A nanobody against an Rha family transcriptional regulator

The surface this nanobody covers on its target, an Rha family transcriptional regulator from Pseudomonadota, is built from helices and the loops beside them. It combines aromatic side chains and exposed backbone with several arginines and acidic residues near the end of the chain.

Target sequence: MTKQRQPQKARLIRLIKIAQRELGMDDETYRAILMKTGNKDSSTKLTVSELERVLEHMKKCGFKVVPKSKKIGKMTMANDEQSKMIRGLWLELHRLGAVKNPSEYSLSRYVKRITGNDLLQWTTSEQKSKTIETLKKWLDRVNRERKND

Starting nanobody: QVQLVESGGGLVQAGGSLRLSCAASERIDSFDGLGWFRQAPGKEREFVAAINRADDSLDYADSVKGRFTISRDNNKNTISLQMNSLKPEDTAVYYCAAEDEPGFATRARYYDHWGQGTQVTVSS

Residues are numbered sequentially along each chain, not by an antibody scheme. All structures are computed, and each mutation's effect is inferred from the modelled interface rather than measured.

Trial 1. What happens with R107G, in the binder's CDR3 loop?

Prediction: The mutation is strongly deleterious. R107 forms a salt bridge with the target's terminal D149, which glycine cannot make. The variant has no reliable modelled placement, so blaming the lost bridge is an inference. The starting design remains the running best.

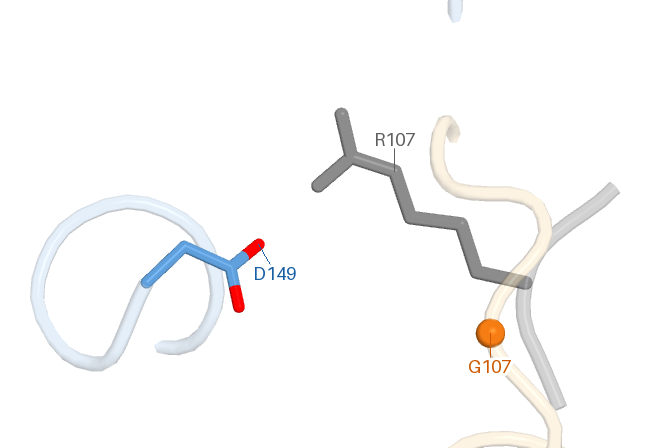
R107G on the earlier pose beside target D149, with the old side chain gray, the new one orange and target residues blue. Here and below, any dashes link polar atoms that lie close in one sampled model; some don't hold up in repeat predictions, and the text doesn't count them.

Trial 2. How does CDR2 respond to R53G with D55E?

Prediction: Together they are highly deleterious and are dropped. R53 lies against target R113, while D55 touches target W90 and V99 and hydrogen bonds to the backbone of K100 and N101. No trustworthy complex emerges for the variant. A looser loop or a longer acid could be responsible.

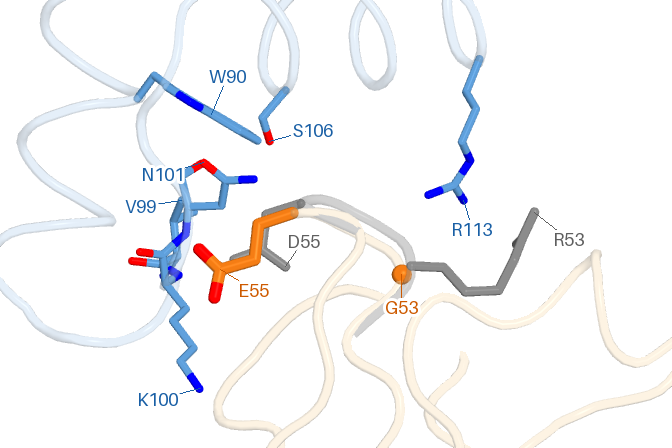
R53G and D55E on the earlier pose, with target W90, V99, K100, N101 and R113.

Trial 3. What about reversing a CDR3 charge with R107D?

Prediction: This is severely deleterious, leaving the binder's placement uncertain. Aspartate would face the negative charge of target D149, which again suggests that the salt bridge matters. R107 stays.

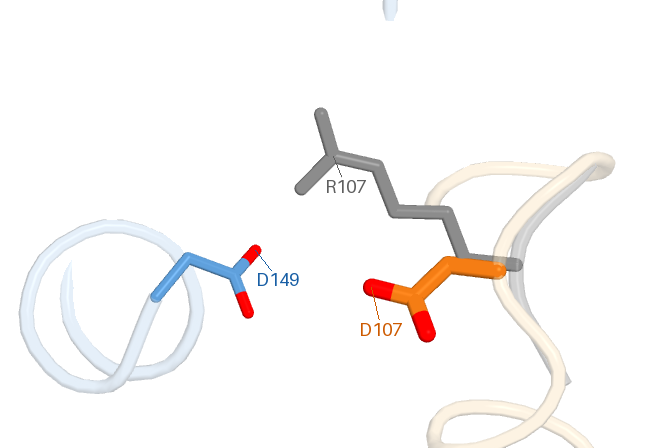
R107D on the earlier pose, beside target D149.

Trial 4. What does E101R, another CDR3 charge reversal, do?

Prediction: It is beneficial and becomes the running best. E101 forms a salt bridge with target R141. The new arginine still rests against R141 and hydrogen bonds to it through its own backbone, but brings like charges together, so charge does not explain the gain. New contacts from binder L58 and Y60 to target K60 may contribute.

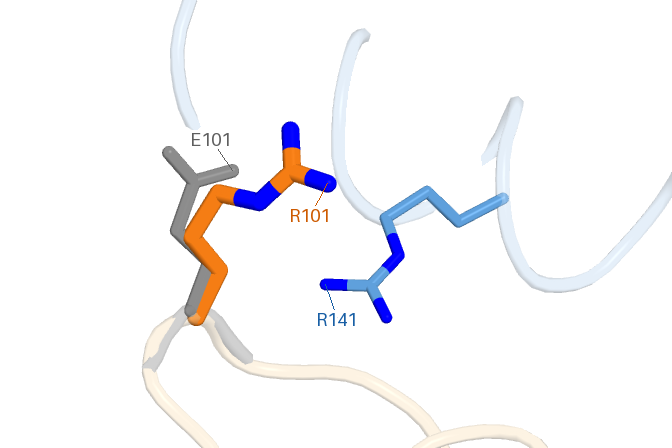
E101R beside target R141, with the old binder laid onto the new pose.

Trial 5. How do R53L in CDR2 and F104I in CDR3 fare?

Prediction: The pair is beneficial, and both are carried forward. L53 only grazes target R113 but removes a positive charge beside it, possibly easing repulsion. I104 keeps the phenylalanine's contacts with target G97 and A98 and trades L96 for V142. The backbones of binder F31 and Y110 gain hydrogen bonds to target R113 and R141 respectively, while the contacts with target K60 disappear. Neither mutation can be credited alone.

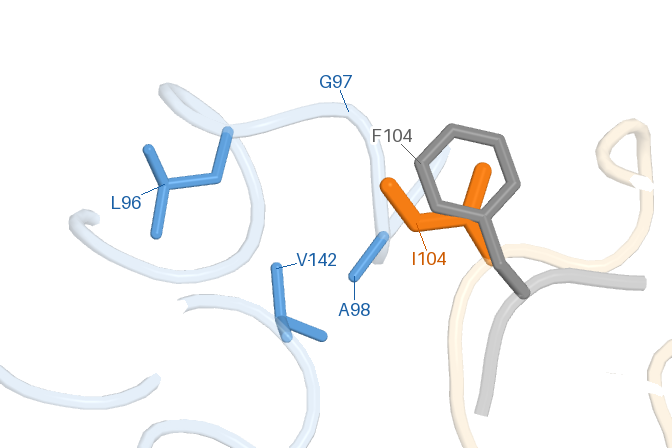
F104I among target L96, G97, A98 and V142.

Trial 6. What follows from P102S with R107L, both in CDR3?

Prediction: The effect is deleterious, and neither is kept. Serine preserves the proline's contact with target W138 and adds a backbone hydrogen bond to target R141. Leucine gives up the bridge to target D149 and finds no stable partner, a likely cost given the other mutations at 107. Binder D56 also stops packing against target R109.

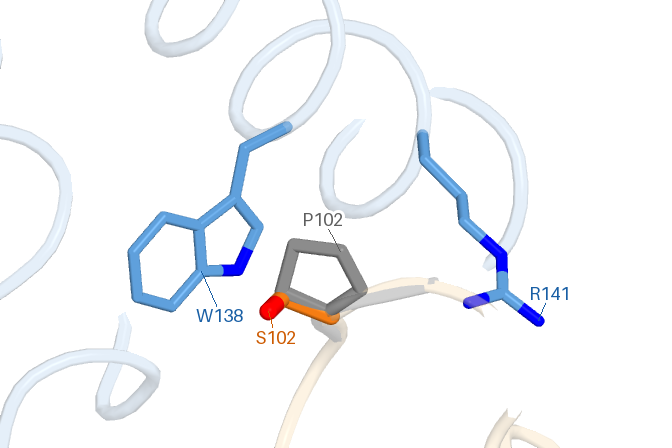
P102S beside target W138 and R141.

Trial 7. And P102T on its own?

Prediction: It is strongly deleterious, with no dependable placement on the target. P102 sits against target W138, and its ring may both suit that aromatic surface and hold CDR3 in shape. Proline stays.

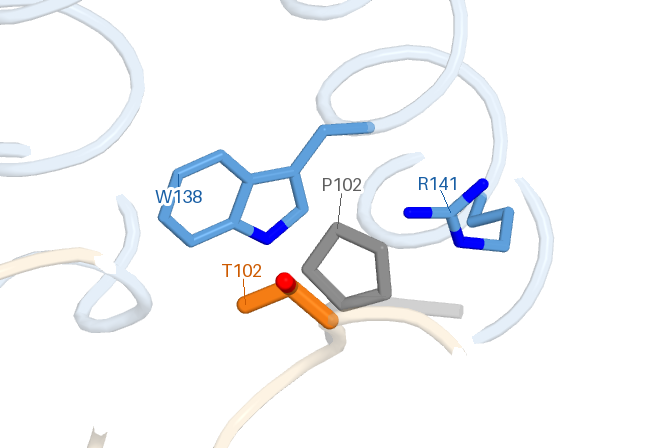
P102T beside target W138 and R141.

Trial 8. What does the CDR3 mutation R109K bring?

Prediction: The swap is neutral, so the running best is unchanged. Arginine forms salt bridges with target E145 and D149 and touches N148. Lysine keeps the D149 bridge and meets E145 through packing and a hydrogen bond to its backbone. A long, positive side chain may be enough here.

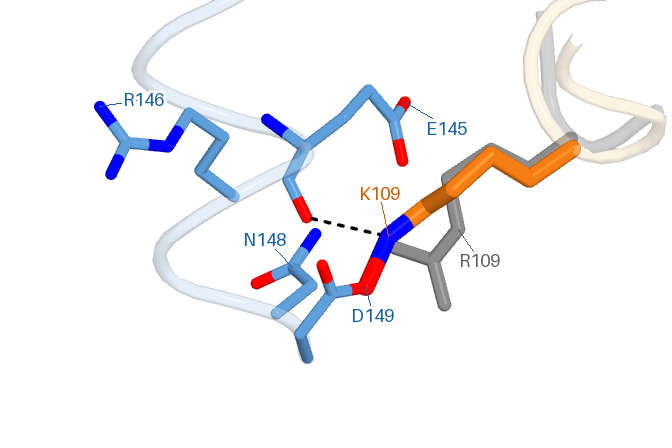
R109K with target E145, R146, N148 and D149.

Trial 9. How about S57N in CDR2 with G103R in CDR3?

Prediction: This combination is deleterious and is set aside. Position 57 leaves target K100 for a hydrogen bond to S106. R103 gains a salt bridge with target E145, but binder R109 loses its own bridge to that residue, R107 loses its bridge to target D149, and R101 its hydrogen bond to target R141. The added arginine may compete with its neighbours, though its effect is not isolated.

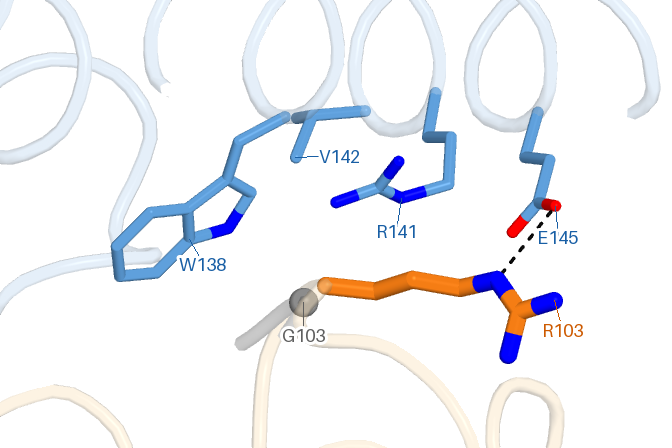
G103R among target W138, R141, V142 and E145.

Trial 10. What if CDR3 takes G103L and R109L?

Prediction: A large deleterious effect follows, and the complex can no longer be modelled with confidence. Leucine at 109 cannot form salt bridges with target E145 and D149. At 103 it may crowd the spot where the glycine backbone hydrogen bonds to target W138. Neither is kept.

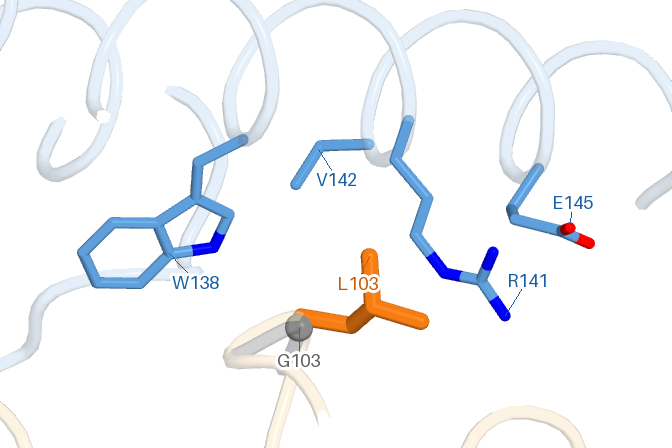
G103L among target W138, R141, V142 and E145.

Trial 11. What comes of A54M in CDR2?

Prediction: Methionine is beneficial and joins the running best. Alanine already touches target Y110 and W138, and the longer, flexible side chain keeps both while reaching R113. Fuller packing on this aromatic patch seems to outweigh the loss of binder D56's packing against target R109, along with the S57 contact and D59 salt bridge to target K100.

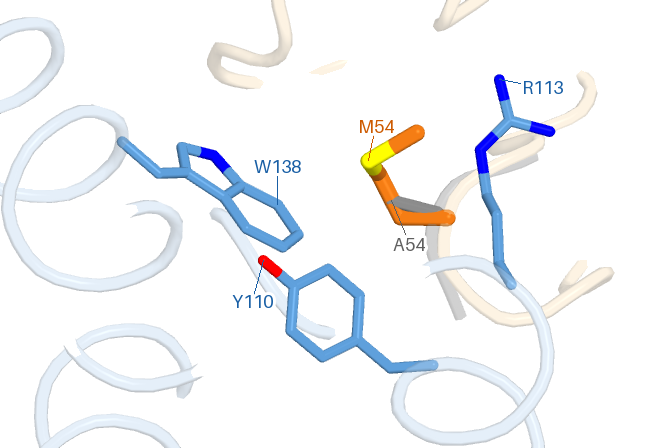
A54M with target Y110, R113 and W138.

Trial 12. How does I104V in CDR3 compare?

Prediction: It comes out neutral, and isoleucine stays. Valine covers the same target residues, G97, A98 and V142, suggesting that either branched hydrophobic side chain fits. Binder R109 stops packing against target D149, at no evident cost.

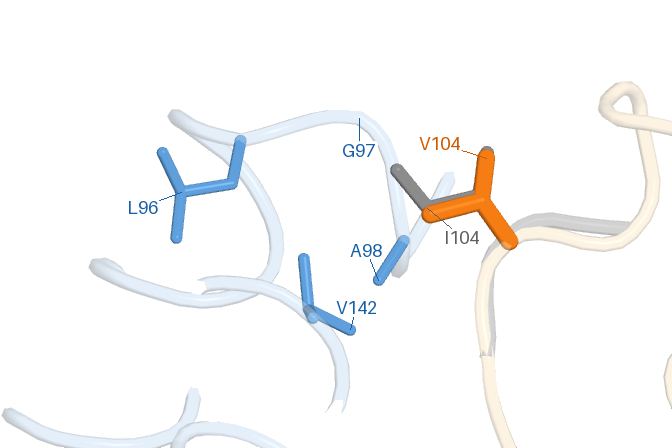
I104V among target L96, G97, A98 and V142.

Trial 13. What does D55P do to CDR2?

Prediction: Proline is highly deleterious and is discarded. It abandons the aspartate's contact with target W90 and only brushes target R109. Binder D59 regains its bridge to target K100, but the hydrogen bonds from binder F31 to target R113 and from binder N52 to target A98 vanish. The rigid ring may distort the loop.

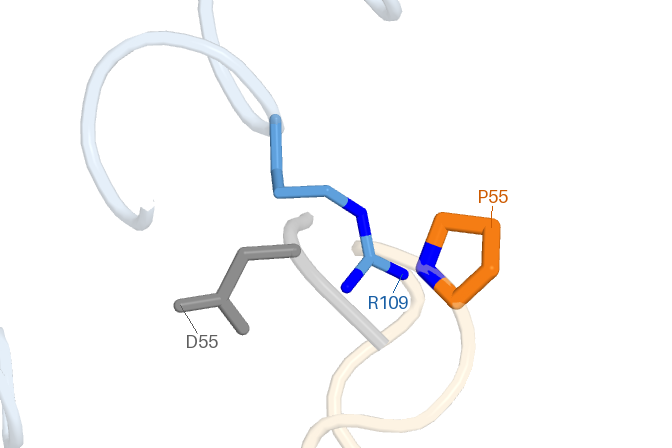
D55P near target R109, with the old binder laid onto the new pose.

Trial 14. And D55S at the same position?

Prediction: Serine is deleterious, so D55 remains. It still touches target W90, and binder D56 regains packing against target R109, but the L53 backbone loses a hydrogen bond to target R113. Aspartate may help shape the loop, though the contacts explain this only partly.

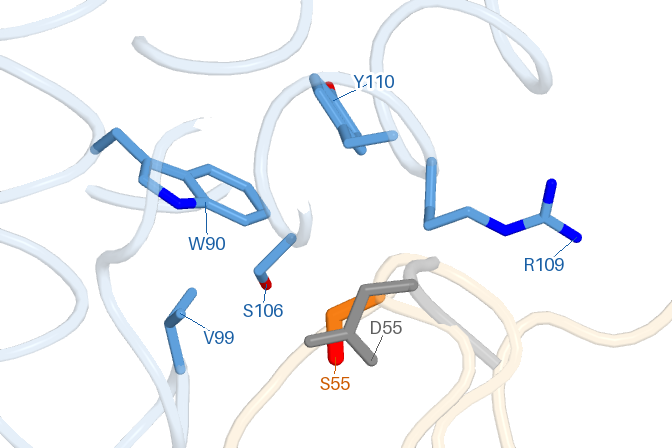
D55S with target W90, V99, S106, R109 and Y110.

Trial 15. What is the effect of A105P with Y110F in CDR3?

Prediction: The two are beneficial together and give a new running best. Alanine has no consistent target partner, whereas proline rests on target A98 and may stiffen the loop. F110 keeps the tyrosine's packing against target R141, V142 and E145 but loses the hydrogen bond to the V142 backbone. Their separate contributions are unknown.

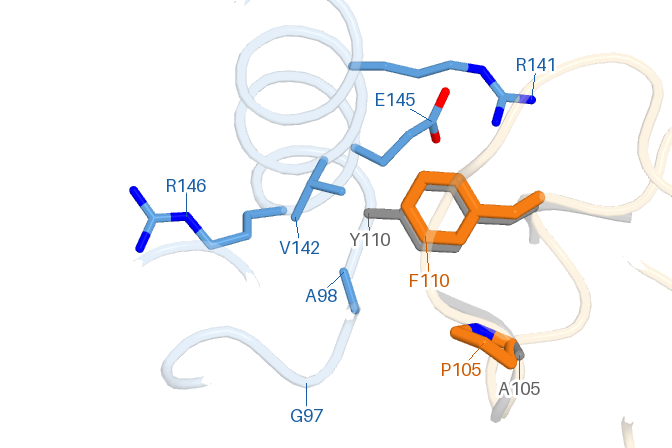
A105P and Y110F with target G97, A98, R141, V142 and E145.

Trial 16. How do D56N and D59A in CDR2 fare?

Prediction: Removing both charges is deleterious, and the running best stands. D56 forms a salt bridge with target R109 and a backbone hydrogen bond to target K64, while D59 lies against target K100. Their replacements barely reach K64 and K100. Acids probably suit this basic surface, although either mutation could account for the drop.

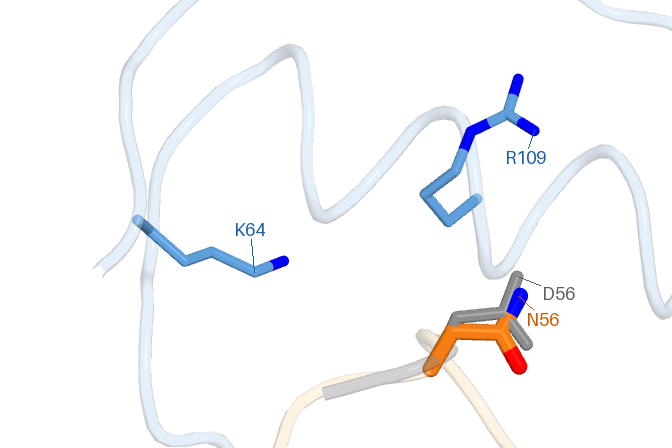
D56N beside target K64 and R109.

The best design overall comes from trial 15 and carries R53L, A54M, E101R, F104I, A105P and Y110F. It is predicted to be far better than the start, with a confidently modelled interface.

Final nanobody: QVQLVESGGGLVQAGGSLRLSCAASERIDSFDGLGWFRQAPGKEREFVAAINLMDDSLDYADSVKGRFTISRDNNKNTISLQMNSLKPEDTAVYYCAAEDRPGIPTRARFYDHWGQGTQVTVSS

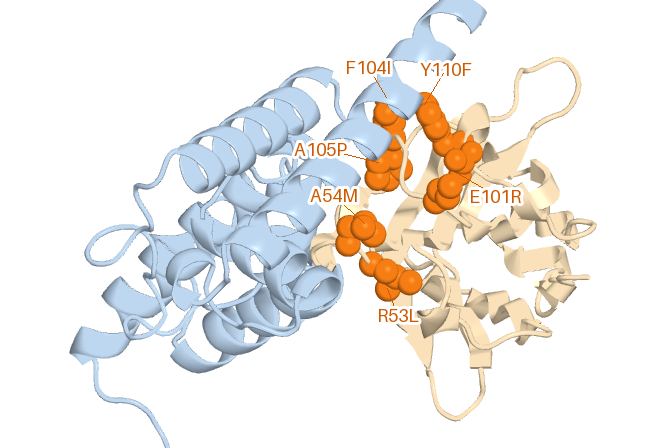
The final complex, with the target pale blue, the binder pale orange and the side chains that differ from the start as orange spheres.

The predictions favor a binder with a hydrophobic centre and charged edges. In the centre, they favor methionine at 54 against target Y110 and W138, isoleucine or valine at 104 against target G97, A98 and V142, and proline at 102 on target W138. Leucine at 53, proline at 105 and phenylalanine at 110 are supported only as members of pairs. At the edges, they favor arginine at 107 and arginine or lysine at 109 facing the target's acidic end, and probably acids at 56 and 59 facing target R109 and K100. Charge matching has its limits, since arginine at 101 is preferred to glutamate beside target R141.

The changes to avoid are removing the positive charge at binder position 107, replacing P102, and replacing D55 where it meets target W90. Bulky side chains in place of binder G103 also look unfavorable, though that evidence comes only from paired mutations.